Shaping a nanobody around a tryptophan on a sigma-70 region 2 domain

A tryptophan on the first helix is the landmark of this site, a broad aromatic side chain with small residues and charged groups nearby. It belongs to our target, an RNA polymerase sigma-70 region 2 domain-containing protein from Eubacteriales, and the binder is a nanobody. Every structure and binding effect described here, however plausible, is computed rather than measured.

Target sequence: MNDETIVSLYWARDESAIAETSSKYGGLCNHIANYILSNYQDREECINDTYLAVWNAIPDKHPNRFSVFLSRIVRNLALKKYEYISAAKRNPSVVTSLEELGD

Starting nanobody: QVQLQESGGGLVQAGDSLRLSCAASGRTFSIDQVGWFRQAPGKEREFVAGILLSNDGTHYADFVKGRFTISRDNVKNTVYLQMNSLKPEDTAVYYCAARLYDPYSRHPGRFAYWGQGTQVTVSS

Numbering runs sequentially along each chain, not by an antibody scheme. Mutations are always in the nanobody, and the residues they touch are the target's. In the starting model, CDR1 and CDR2 meet the target's Trp11, framework Phe37 and Phe47 rest on its Ala12, and CDR3 reaches its Arg13. Each trial is compared with the baseline, the best design so far.

Trial 1 combines Ile51Leu, His59Val, Pro108His and Phe111Ser. Ile51 grazes Trp11, while His59 hydrogen bonds to Glu4 and Ser8 and packs on Val7, Ser8 and Trp11. Pro108 lies against Arg13, Asn56 and Pro59, and Phe111 against Ala12 and Arg13. Predicted binding is greatly reduced. No reliable pose emerges, so we can only suspect the loss of the His59 side-chain hydrogen bonding and the Phe111 ring.

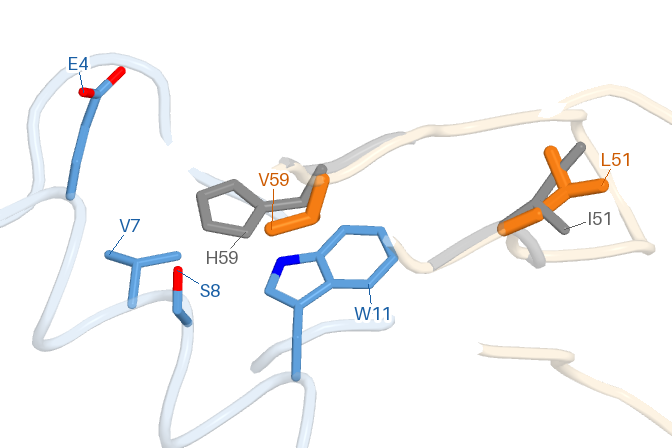
His59Val and Ile51Leu near target Glu4, Val7, Ser8 and Trp11, with old side chains gray, new ones orange and target residues blue. Here and below, any dashes link polar atoms that lie close in one sampled model; the text goes by what most predictions agree on, which may be fewer bonds.

Trial 2 makes Gly50Thr, Thr58Gly, Arg110Val and Phe111Ile. Gly50 and Thr58 brush Trp11, Arg110 forms a salt bridge with Glu15, and Phe111 covers Ala12 and Arg13. The predicted effect is strongly negative, and the placement becomes uncertain. Valine cannot pair with an acid, and branched isoleucine may substitute poorly for a flat ring.

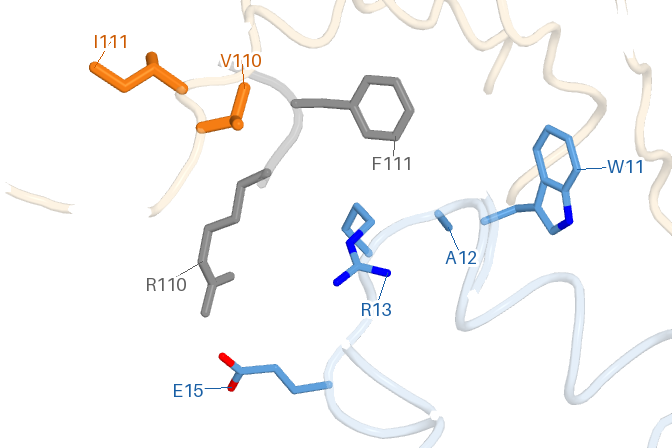
Arg110Val and Phe111Ile near target Trp11, Ala12, Arg13 and Glu15.

Trial 3 tests Gly50Leu, Leu52Ile, Pro108Asp and Phe111Tyr. Besides Gly50 at Trp11 and Pro108 and Phe111 at Arg13, this involves the nanobody's Leu52, which packs on Trp11, Pro59 and Asp60. The variant is a far poorer predicted binder, without a dependable pose. One possible cost is an aspartate placed near the target's Asp60.

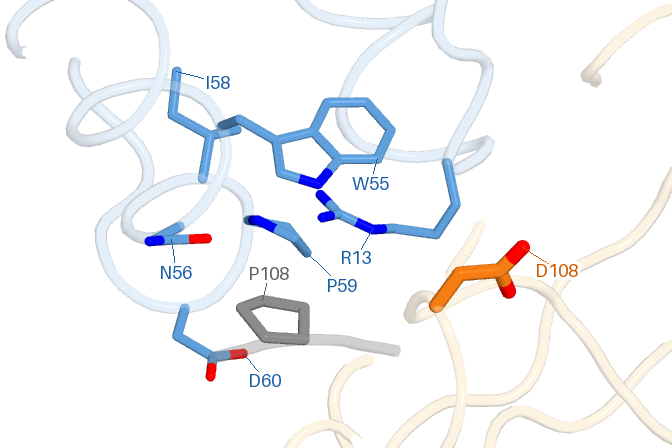
Pro108Asp near target Arg13, Trp55, Asn56, Pro59 and Asp60.

Trial 4 brings Gly50Leu, Ile51Thr, Gly57Glu and Phe111Leu. The first three positions lightly touch Trp11, Gly57 also skims His62, and Phe111 rests on Ala12 and Arg13. This is expected to be a much weaker binder. The model cannot place it convincingly. Every trial so far replaces Phe111, which makes that a suspect, though never an isolated one.

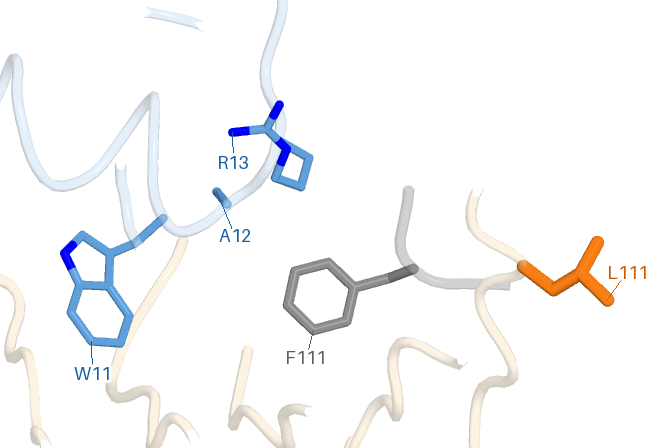
Phe111Leu near target Trp11, Ala12 and Arg13.

Trial 5 introduces Leu52His, Thr58Glu, Arg99Lys and Arg110Ser. Leu52 and Thr58 border Trp11, Arg99 packs on Arg13 and pairs with Asp60, and Arg110 pairs with Glu15. Predicted binding is sharply reduced, leaving no trustworthy complex. More polar groups beside the tryptophan and a missing salt bridge could each contribute.

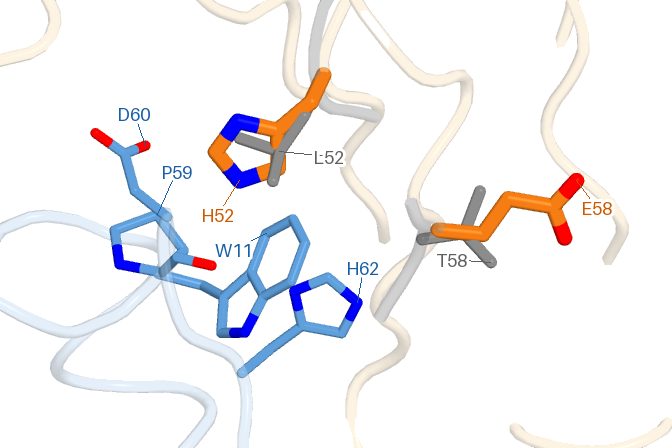
Leu52His and Thr58Glu near target Trp11, Pro59, Asp60 and His62.

Trial 6 pairs His59Leu with Arg99Lys, changing the residue that hydrogen bonds to Ser8 and the one that bridges to Asp60. The result is a much poorer predicted binder with no settled pose. Lysine keeps the charge, whereas leucine loses histidine's polar ring, so position 59 seems the likelier cause.

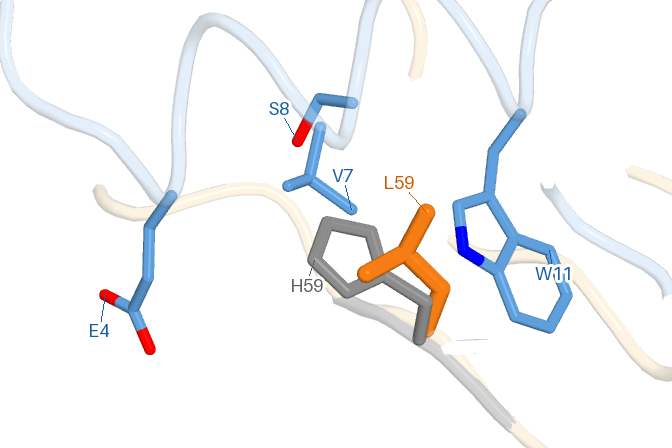
His59Leu near target Glu4, Val7, Ser8 and Trp11.

Trial 7 makes Gln33Tyr and Arg110Pro. Gln33 hydrogen bonds to the Trp11 backbone, and Arg110 reaches Glu15. The predicted effect is heavily negative, and no clear arrangement forms. Tyrosine may not reproduce the amide's hydrogen bond, while proline removes a charge and constrains CDR3.

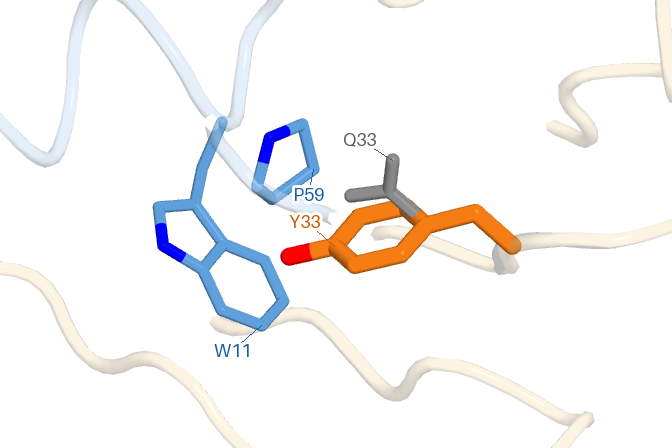
Gln33Tyr near target Trp11 and Pro59.

Trial 8 combines Asn55Ser, Thr58Asn, Pro108Ser and Gly109Pro. The nanobody's Asn55 grazes His62 and Thr58 grazes Trp11, while Pro108 and Gly109 hydrogen bond to Arg13 through their backbones. Predicted binding is reduced. Ser108 now packs on and hydrogen bonds to Trp55, and Pro109 keeps the Arg13 bond. However, the nanobody shifts, losing Phe47's contact with Ser8 and the hydrogen bonds from its His59 to Glu4 and its Asp62 to Asn2. The local gain apparently does not cover these losses.

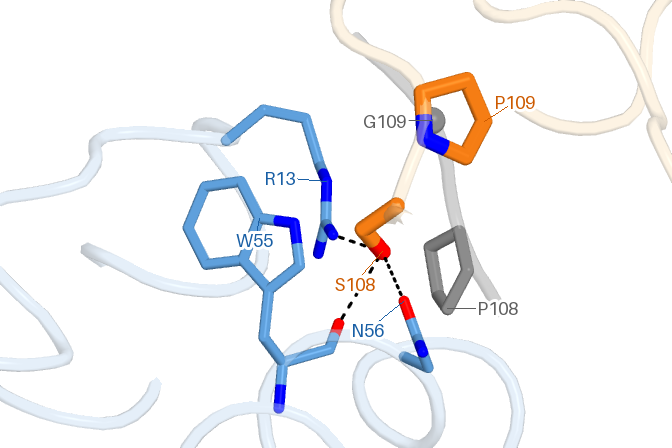
Pro108Ser and Gly109Pro near target Arg13, Trp55 and Asn56.

Trial 9 tests Ser54Lys and Gly57Arg. Ser54 has no lasting target contact, and Gly57 only skims Trp11 and His62. The predicted effect is positive, and both mutations enter the baseline. Arg57 packs on His62 and hydrogen bonds to it, while Lys54 finds no steady partner. Arginine's reach and polar tip offer the visible explanation, although the two mutations are not tested separately.

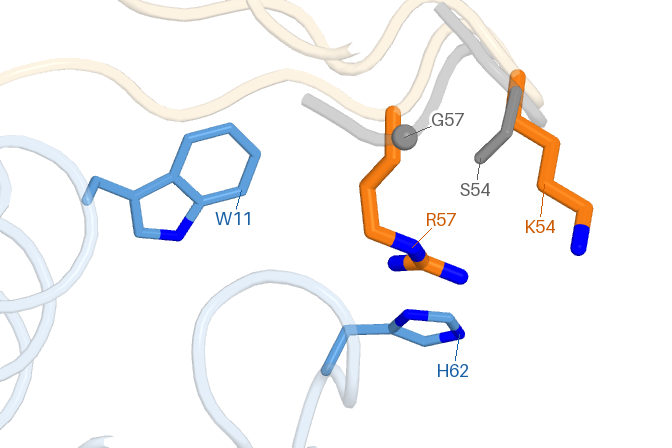
Gly57Arg and Ser54Lys with target Trp11 and His62.

Trial 10 introduces Gly50Asn, Leu52Tyr, Thr58Ser and Gly109Leu. Gly50 and Thr58 brush Trp11, Leu52 packs on Trp11 and Pro59, and Gly109 bonds to Arg13. The variant is expected to be a far weaker binder, and it docks differently. Asn50 hydrogen bonds to Asp49, Tyr52 to Glu45, Asn48 and Asp49, and Leu109 packs on the target's Ile18 and Leu52. The larger side chains probably fit the original site badly, and new contacts elsewhere do not compensate.

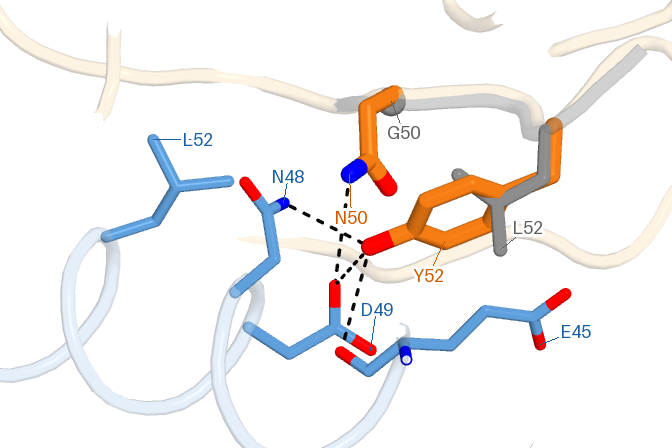
Leu52Tyr and Gly50Asn near target Glu45, Asn48, Asp49 and Leu52.

Trial 11 brings Gln33Met, His59Val, His107Asn and Gly109Asp. Gln33 now both packs on and bonds to Trp11, His59 holds Ser8, His107 rests on Asn56, and Gly109 bonds to Arg13. Predicted binding is greatly reduced, with no credible pose. Methionine and valine both put nonpolar groups where hydrogen bonds were, a plausible cost.

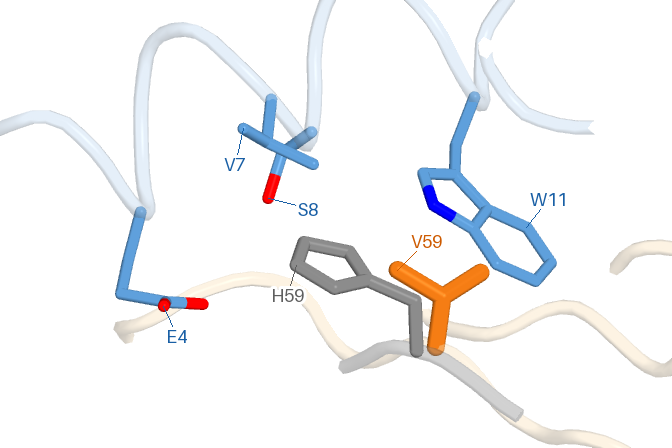
His59Val near target Glu4, Val7, Ser8 and Trp11.

Trial 12 makes Gly50Asp, Arg99Ile, His107Met and Gly109Arg. The old residues touch Trp11, Arg13 and Asp60, Asn56, and Arg13, respectively. The predicted effect is strongly negative, and the docking is unresolved. Nothing obvious replaces the Asp60 salt bridge, and Arg109 may bring positive charge too close to Arg13.

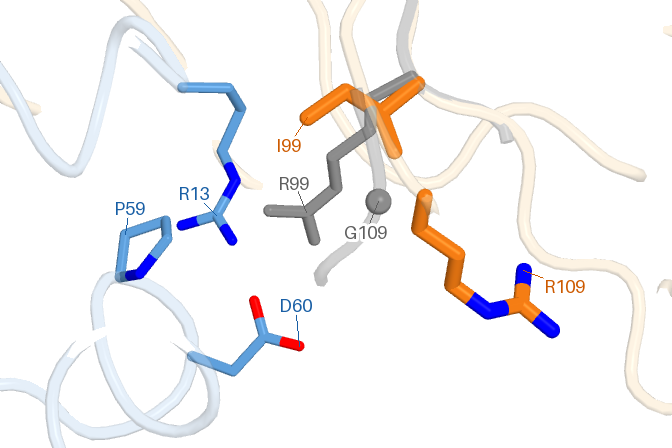
Gly109Arg and Arg99Ile near target Arg13, Pro59 and Asp60.

Trial 13 pairs Gly50Met with Ile51Phe, at positions that only graze Trp11. This is a far poorer predicted binder, lacking a reliable pose. Such light contacts do not explain the result. Perhaps there is no room for added bulk, either against the tryptophan or within the nanobody.

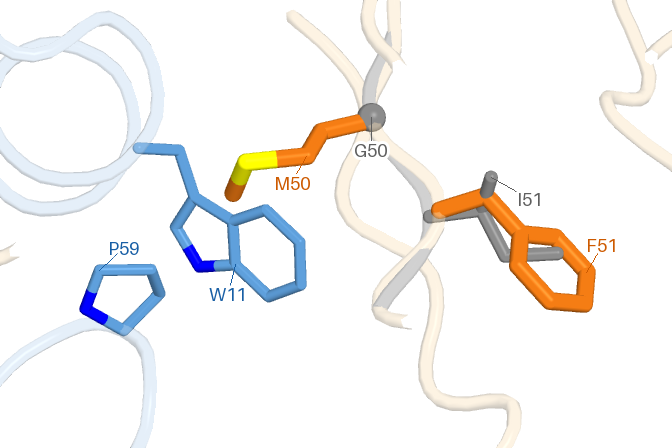
Gly50Met and Ile51Phe near target Trp11 and Pro59.

Trial 14 tests Val34Ile and Phe111Tyr. Val34 makes no steady target contact, and Phe111 packs on Ala12 and Arg13. Predicted binding is much reduced, and the placement is again doubtful. Even an added hydroxyl may be too much at position 111, though Ile34 could instead disturb the nanobody's core.

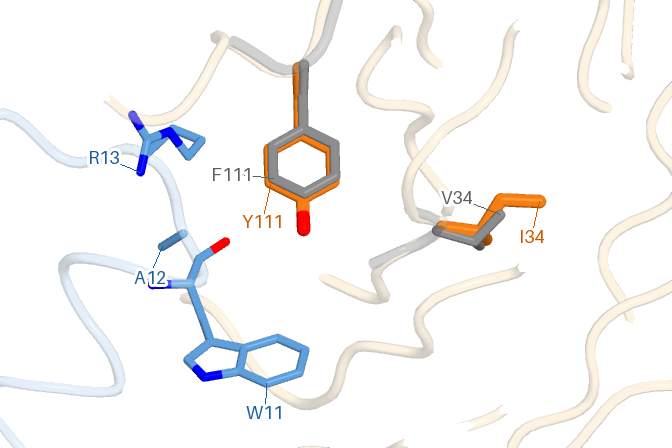
Phe111Tyr and Val34Ile near target Trp11, Ala12 and Arg13.

Trial 15 combines Gly50Asp and Leu52Met. Gly50 brushes Trp11, and Leu52 lies against Trp11 and Pro59. We expect a much weaker binder, for which no convincing complex appears. Methionine stays hydrophobic, so suspicion falls more on aspartate, which may be crowded and poorly solvated beside the ring.

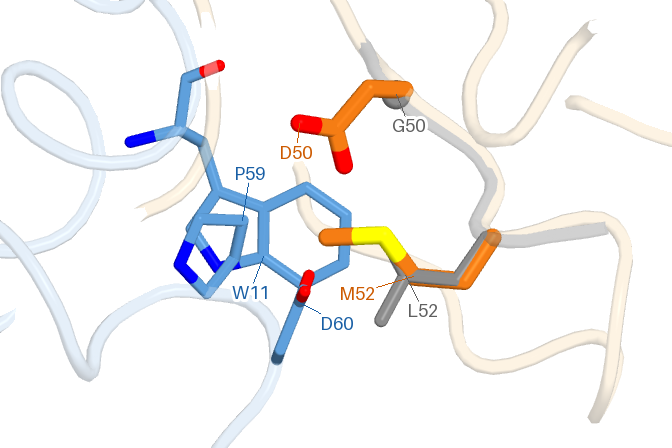
Leu52Met and Gly50Asp near target Trp11, Pro59 and Asp60.

Trial 16 introduces Arg99His, Tyr101Arg, His107Val and Pro108Asn. Arg99 pairs with Asp60 but sits against like-charged Arg13, and Tyr101 has no steady contact. His107 rests on Asn56, and Pro108 packs on Arg13, Asn56, Pro59 and Asp60. Predicted binding is improved, and all four mutations join the baseline. His99 still packs on Arg13, Arg101 takes over the Asp60 salt bridge, and Val107 packs on the target's Leu52. Asn108 makes backbone hydrogen bonds to Arg13, Trp55 and Asn56, and the nanobody's Arg106 gains one to Asn56. Moving the positive charge likely eases repulsion, and replacing proline frees a backbone NH, but the credit belongs to the set.

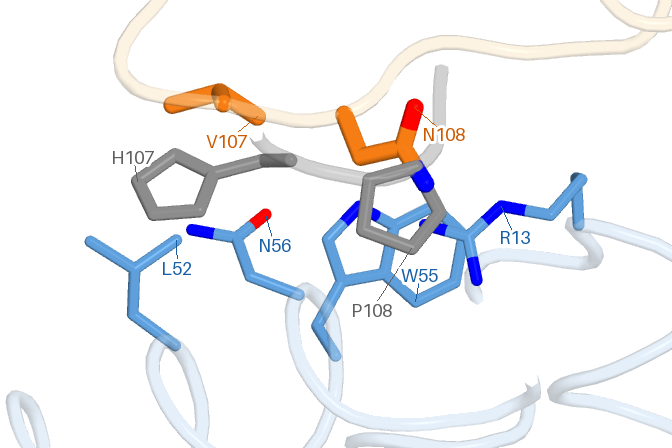
Pro108Asn and His107Val near target Arg13, Leu52, Trp55 and Asn56.

Trial 17 makes Thr58Leu, His59Phe, Val107Tyr and Phe111Trp. Thr58 grazes Trp11, His59 bonds to Ser8, Val107 touches the target's Leu52, and Phe111 covers Ala12 and Arg13. The predicted effect is severely negative, with no dependable pose. Every replacement is larger, so crowding is possible, and phenylalanine lacks histidine's hydrogen-bonding nitrogens.

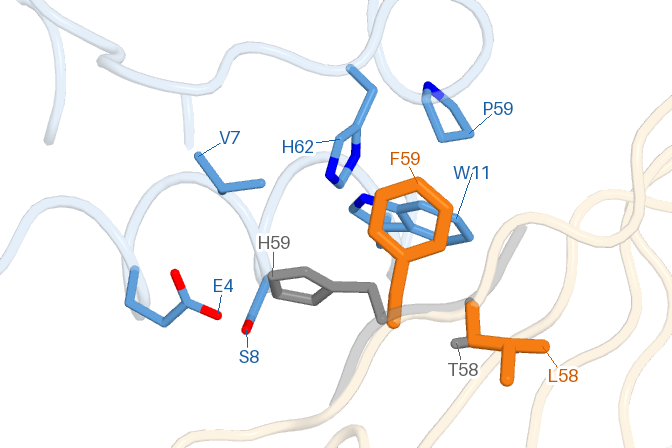
His59Phe and Thr58Leu near target Val7, Ser8, Trp11 and His62.

Trial 18 pairs Gln33Glu with Asn108Arg. Gln33 engages Trp11, and Asn108 bonds to Arg13, Trp55 and Asn56. The variant is a much poorer predicted binder and cannot be placed with confidence. Glutamate presumably cannot donate a hydrogen bond as glutamine does, and arginine may crowd and repel Arg13.

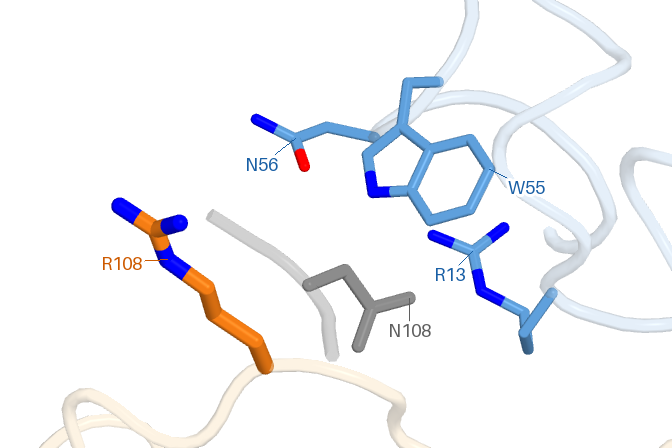
Asn108Arg near target Arg13, Trp55 and Asn56.

The best design is the baseline from trial 16, carrying Ser54Lys, Gly57Arg, Arg99His, Tyr101Arg, His107Val and Pro108Asn. It is expected to be a far stronger binder than the start, and its interface is modelled with confidence.

Final nanobody: QVQLQESGGGLVQAGDSLRLSCAASGRTFSIDQVGWFRQAPGKEREFVAGILLKNDRTHYADFVKGRFTISRDNVKNTVYLQMNSLKPEDTAVYYCAAHLRDPYSRVNGRFAYWGQGTQVTVSS

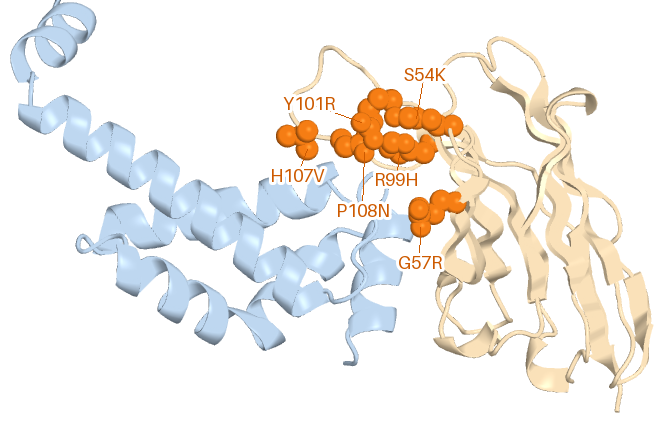
The final complex, with the target pale blue, the nanobody pale orange and side chains that differ from the start as orange spheres.

What does this target want? Since mutations come in groups, the preferences at individual positions are inferences. Around the target's Ser8, Trp11 and Ala12, the predictions favor keeping the nanobody's starting residues: hydrogen-bonding Gln33 and His59, hydrophobic Leu52, aromatic Phe111 and tiny Gly50. Framework Phe37 and Phe47 also pack here but are never varied.

At the edges of the site, the predictions favor a long hydrogen-bond donor at 57 for the target's His62, a positive charge at 101 for its Asp60, and a small hydrophobe at 107 for its Leu52. Beside the target's Arg13, they favor histidine at 99, asparagine at 108 and glycine at 109. They argue against added bulk near Trp11, nonpolar replacements for Gln33 or His59, positive charge against Arg13, and new contacts that come at the price of the original pose.